# Mutating a nanobody against leucine-rich repeat-containing protein 20

The starting design is a 121-residue nanobody aimed at leucine-rich repeat-containing protein 20 from Parachela. All structures and binding outcomes here are computed, not measured.

Target sequence: MAAAGVAVTRVVRRCHEGQRSQNLDLSACTLKSFPDAVYFLLRNTRLLSCMLEQNQITKIPPKFFFNFNALTVLNLRSNRLTSLPDEVSRIGDLRILDISANRFTDFPHVVIHMPKIQVVLAQENEITEVDTADLKSASRSLKQINLQKNPLSRQTHFQLERLTNERALTFDVSCSPYIENFADVD

Starting nanobody, numbered sequentially like the target: QVQLVESGGGLVQAGGSLRLSCAASGFTFDNYEHAWYRQAPGKEREWVAAIWSGGGNIRYADSVKGRFTISRDNAKNTVYLQMNSLKPEDTAVYYCNVEVINLRPPSQNYWGQGTQVTVSA

Structure prediction before any mutation:
């Protein structure tokens, strides 16, 4: 069987397992994009979780969020994502989102306002700024945001530290200690 | 194996105080919520308070706000419920609960055996 045929067969098998379990596991499938065939194969399945970690996905199309709007868990760790569409907020029961180890430069603030969101894992990205005023109005369900291993600006670090000291947030925010960049001047 | 052991229950007069403990062992989960529930005779089990594993997101049922305080000792992997200004309607068996938030389903719930709290008039 050609290598492409093996990859297609794996996706189909994983979708059939997802039909039975309501949990789709397409992790480590060398995906560059979300396969369109999945929408058809799972058209009659109410998915509760979707595992897409360890692929090469650059974009999640808005169609995904309309088709799989019952998800409670979405794992996108270790991909090549730079953003999520605002349509992610259509998953009204989402509790856990993992976007860690991607290429996000902006924190997807829409997520912290989702009605049942509990945990947002965003470590190991390229995020420099976070709107700390927006954090104060996050959903009451939110328990934790992980921002470790992001190149957060000095201003963002200062603002997060101030919010923590003032106990202005009802949830935990983890971030790496601020380390000054030393430019090579010699 | 995961074990939750409650202690600190007993008999107390109205207006008094008790401190419940829930010692957790046998797990290494990073993302979980500790909660206290209670069940009075003839009633359904009801949620009382919760605290996130990181020590934040503390929440209380309306009936106990201002009187009960939940806290966590991370070093001892123990959660406490300080109950002040106790009323006879607080009489119940109090249960410790841990809900583990898993990135790979299913989610897991663990329960302790319960500890009796009796508040006399």

The nanobody lies across the target's strands and adjoining loops. Its Glu33 (CDR1), Trp52 and Asn57 (CDR2) gather around target Lys143. In CDR3, Ile101 and Leu103 cover hydrophobic ground around target Ile96, while Glu99 and Arg104 form salt bridges. Each step mutates the baseline, the best design so far.

## Step 1

Should we expect E33L to boost binding?

Prediction: No, expect a decline. Binder Glu33 forms a salt bridge with target Lys143, which uncharged leucine cannot do. That loss probably explains why the variant has no reliable pose.

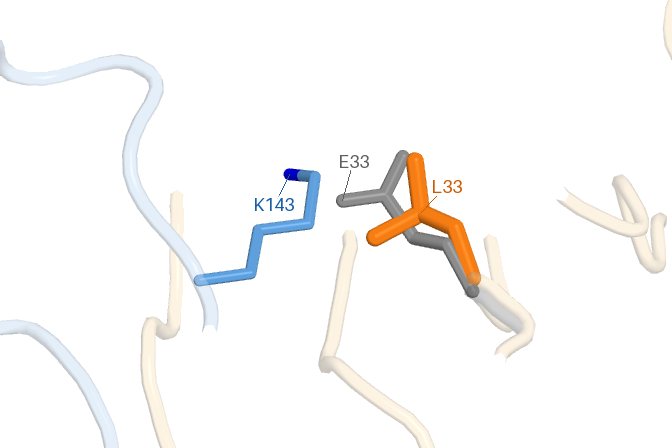
E33L overlaid on the baseline pose near target Lys143, with the old side chain gray, the new one orange and target residues blue. Here and below, any dashes link polar atoms that lie close in one sampled model; the discussion ignores those that don't recur across predictions.

## Step 2

Is W52D a gain, a loss or a wash?

Prediction: A loss, with no dependable binding arrangement. Binder Trp52 rests against target Val119, Lys143 and Gln144, and hydrogen-bonds to Gln144. Aspartate might attract the lysine, but apparently cannot replace the broad ring.

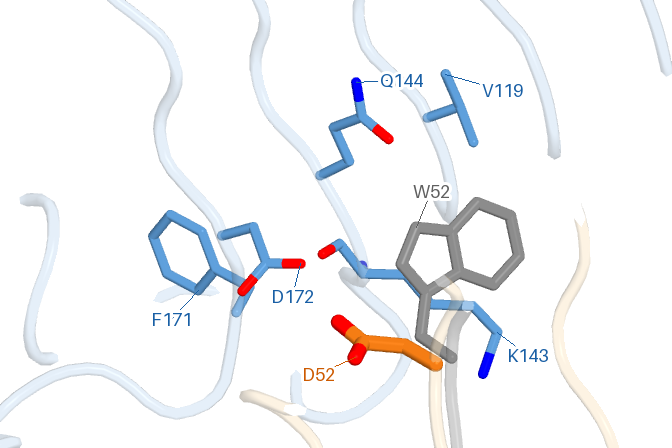
W52D overlaid on the baseline pose, with target Val119, Lys143 and Gln144.

## Step 3

True or false: the W52Q/E99T/I101Y/L103W variant and the baseline bind about equally.

Prediction: False; the variant binds worse. It gives up the binder's Trp52 ring and Glu99's salt bridge to target Arg95, and puts bulky aromatics where Ile101 and Leu103 meet target Ile96. Its pose is uncertain, and no single mutation can be blamed.

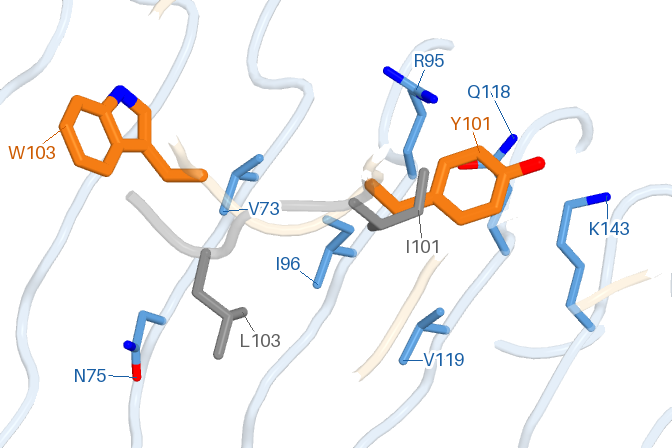
L103W and I101Y overlaid on the baseline pose, with target Arg95, Ile96 and Val119.

## Step 4

Is N31R/R59N/I101Q/R104N a downgrade from the baseline?

Prediction: Yes, a downgrade, with no trustworthy pose. Binder Arg104 pairs with target Asp25 and Glu53, so neutralizing it is a plausible cause. However, the variant also replaces Arg59, which hydrogen-bonds to the target's Arg140 backbone, makes position 101 polar and adds charge at 31.

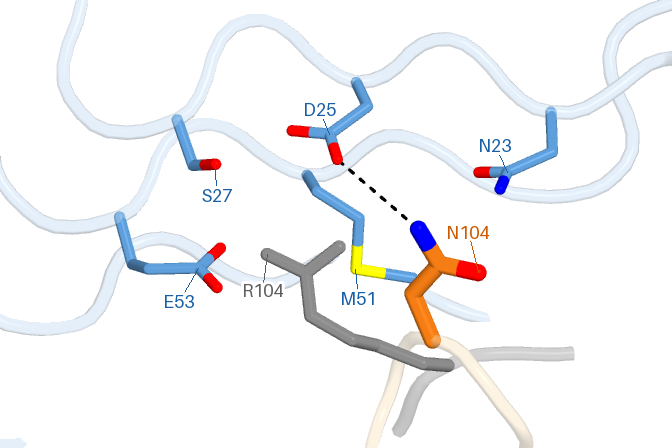
R104N with target Asp25, Ser27 and Glu53.

## Step 5

Does N31L retain, exceed or fall short of the baseline's binding?

Prediction: It far exceeds it. Binder Asn31, in CDR1, only grazes target Gln144, whereas leucine settles against target Val119 and Leu121. Burying this hydrophobic surface seems to outweigh the loss of the salt bridge from binder Glu99 to target Arg95. N31L joins the baseline.

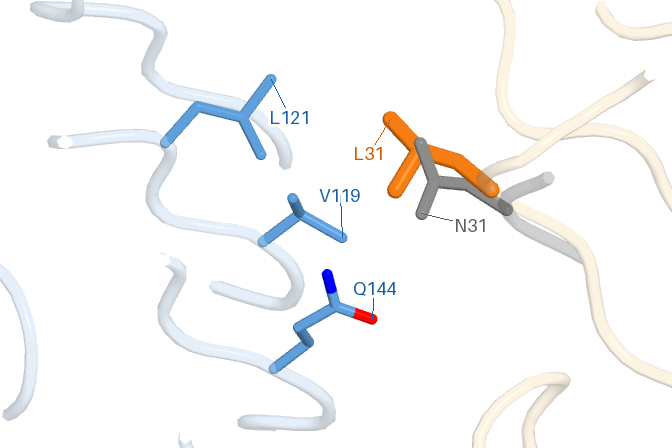
N31L with target Val119, Leu121 and Gln144.

## Step 6

Would one anticipate L31F/R59Y/I101Q/P105Y to bind less well than the baseline?

Prediction: Yes, much less well. The variant enlarges the binder's Leu31 and Pro105, the latter lying against target Ser49 and Val73. It also replaces Arg59 and sets polar glutamine where Ile101 meets target Ile96. Without a credible pose, the cause stays open.

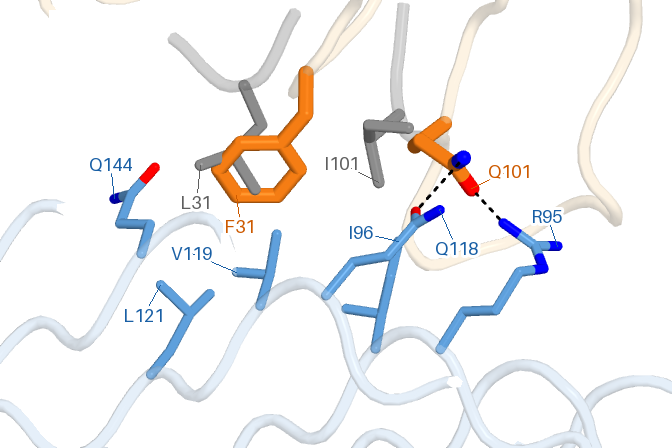
L31F and I101Q with target Ile96, Val119 and Leu121.

## Step 7

Is P105D likely to strengthen binding?

Prediction: No, expect a steep decline and no settled pose. Binder Pro105 sits against target Ser49 and Val73. Aspartate may be costly to shield from water there, and it brings negative charge next to the binder arginine that engages target Asp25 and Glu53.

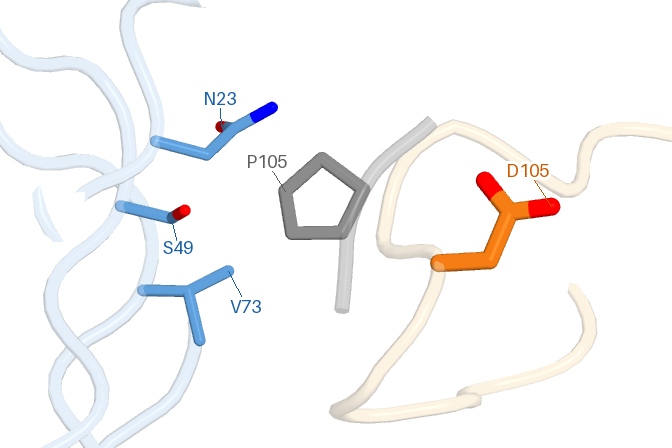
P105D with target Asn23, Ser49 and Val73.

## Step 8

What about E33D/W52Y/R59E/N102M: gain, loss or wash?

Prediction: A large loss, and the pose is unresolved. In the binder, Asp33 has less reach toward target Lys143 than glutamate, and Tyr52 offers a smaller ring than tryptophan. Either could matter, as could the charge reversal at 59 or the change to Asn102, which skims target Val73 and Ile96.

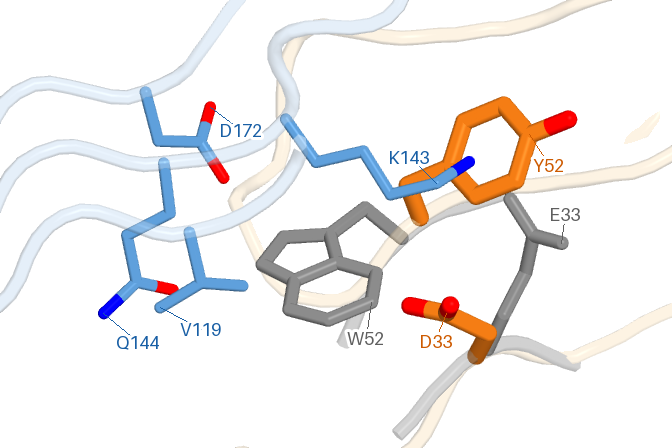
W52Y and E33D overlaid on the baseline pose, with target Val119, Lys143 and Gln144.

## Step 9

L31F/I58D/L103M/R104G binds about as well as the baseline. True or false?

Prediction: False; it binds far worse and cannot be placed reliably. Glycine removes binder Arg104's salt bridges to target Asp25 and Glu53 and its contact with target Met51. That is a likely cause, but it comes with changes to the binder's hydrophobic contacts at 31 and 103 and to Ile58, which has no steady partner.

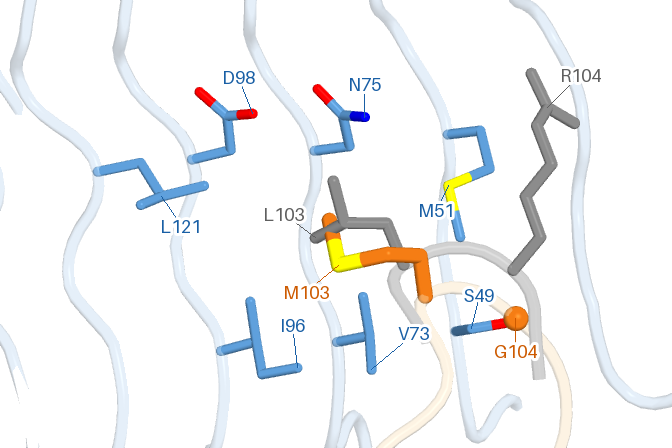
L103M and R104G with target Met51, Ile96 and Leu121.

## Step 10

Should G54K/R59E/I101D/P105Q be considered a downgrade?

Prediction: Yes, a severe one, with no convincing pose. Replacing binder Ile101 with aspartate puts a charge against hydrophobic target Ile96, which may be costly. Its effect cannot be separated from the new binder charges at 54 and 59 or the glutamine at 105.

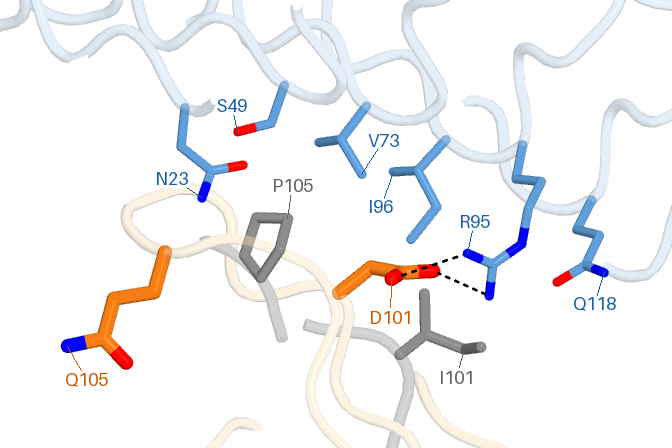
I101D and P105Q with target Ser49, Val73 and Ile96.

## Step 11

Does R59T keep, surpass or fall below the baseline's binding?

Prediction: It keeps about the same binding. In this baseline, binder Arg59 lies near the like-charged target Lys143, while threonine makes no lasting contact. Removing the possible repulsion brings no clear benefit, so Arg59 stays.

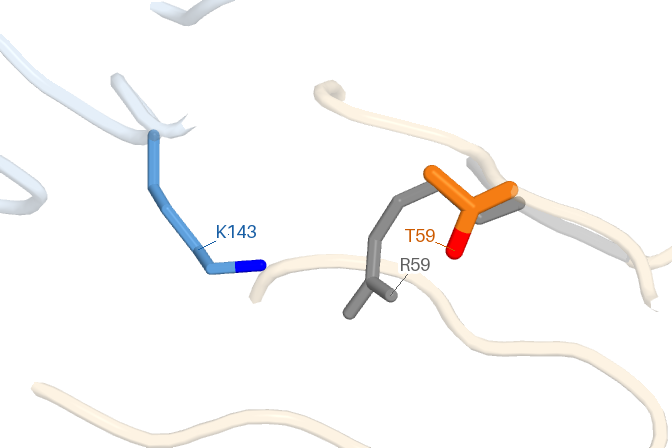
R59T with target Lys143.

## Step 12

Would one anticipate weaker binding from L31F/G54A/I101L/P105R?

Prediction: No, far stronger binding. Binder Phe31 keeps leucine's contacts with target Val119 and Leu121 and extends to Ile96 and Gln144. Binder Leu101 meets target Gln118 instead of Ile96, while the new Ala54 and Arg105 make only glancing contact.

Elsewhere, binder Glu99 regains its salt bridge to target Arg95, binder Ser107 hydrogen-bonds to that arginine, and binder Pro106 reaches target Leu48. The binder's Trp52 and Asn57 lose some contacts.

Wider hydrophobic coverage and a better seated CDR3 may explain the gain, but no mutation is isolated, and L31F also appears in the losses of steps 6 and 9. All four enter the baseline.

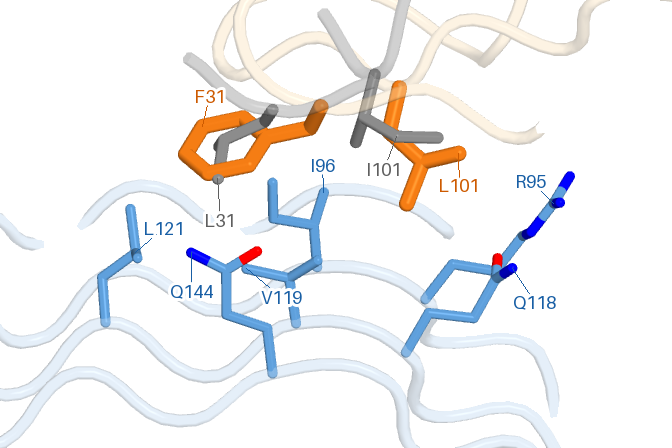
L31F and I101L with target Ile96, Gln118, Val119 and Leu121.

## Step 13

Should we expect H34T/N102T/S107P/N109D to improve binding?

Prediction: Yes, an improvement is likely. Binder position 107 trades serine's hydrogen bond to target Arg95 for proline nestled against target Thr72 and Arg95, perhaps stiffening CDR3. Binder Thr102 remains peripheral, and Thr34 and Asp109 have no steady target partners.

The binder also gains hydrogen bonds from Asn57 to target Lys143 and from its Arg104 backbone to target Ser49, and its Leu101 now touches target Arg95. The credit belongs to the set, which is carried forward.

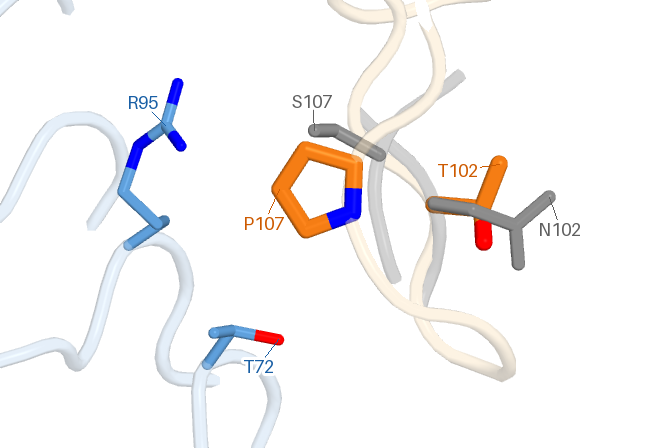
S107P and N102T with target Thr72 and Arg95.

## Step 14

Is E99D a gain, a loss or a wash?

Prediction: A wash. The shorter binder Asp99 still forms the salt bridge with target Arg95, suggesting that either acid serves. Binder Pro106 picks up target Asn23, while the Arg104 backbone bond to target Ser49 disappears. Glu99 stays.

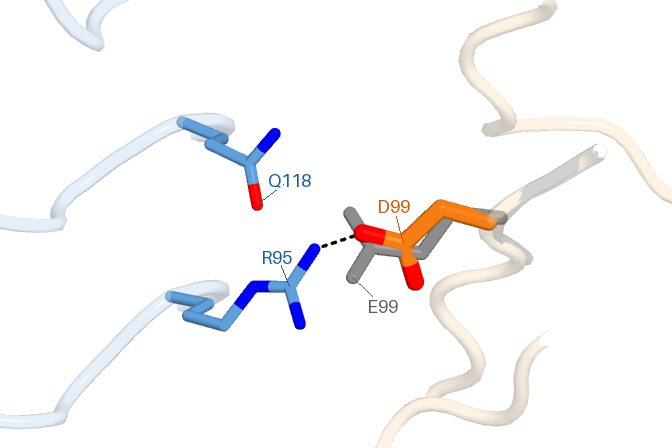
E99D with target Arg95 and Gln118.

## Step 15

True or false: F31M/E99D/L103F/R104F binds about as well as the baseline.

Prediction: False; it binds far worse, with no reliable pose. E99D is neutral alone, so suspicion falls on the others. The binder loses its ring at 31, gains bulk where Leu103 fits against target Ile96, Asp98 and Leu121, and loses the charge at 104 that pairs with target Asp25 and Glu53.

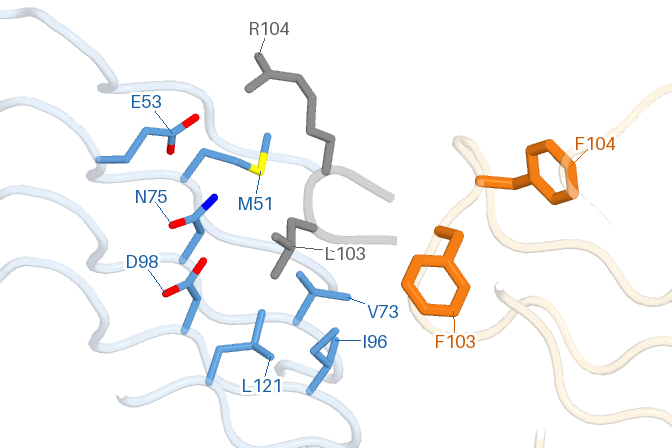
L103F and R104F overlaid on the baseline pose, with target Glu53, Ile96 and Leu121.

## What the target wants

The best design comes from step 13. It has a confidently modelled interface and is predicted to bind far better than the start.

Final sequence: QVQLVESGGGLVQAGGSLRLSCAASGFTFDFYETAWYRQAPGKEREWVAAIWSAGGNIRYADSVKGRFTISRDNAKNTVYLQMNSLKPEDTAVYYCNVEVLTLRRPPQDYWGQGTQVTVSA

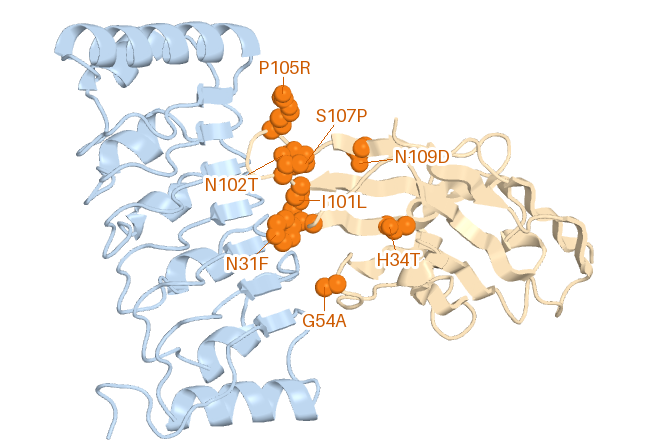
The final complex, with the target pale blue, the binder pale orange and side chains that differ from the start as orange spheres.

The predictions favor hydrophobic cover over target Ile96, Val119 and Leu121. A large nonpolar residue at binder position 31 has the clearest support: leucine helps alone, and phenylalanine features in the best design. Leucines at 101 and 103 extend that cover, and prolines at 106 and 107 rest on target Leu48, Thr72 and Arg95.

Around this patch, the predictions favor binder Glu33 and Trp52 against target Lys143, supported by Asn57. They also favor an acid at 99 facing target Arg95, and Arg104 facing target Asp25 and Glu53. Binder position 59 tolerates arginine or threonine.

The clearest things to avoid are leucine at 33 and aspartate at 52 or 105, each predicted to weaken binding alone. Polar residues at 101 and replacements for Leu103 or Arg104 also look unfavorable, though they appear only alongside other mutations.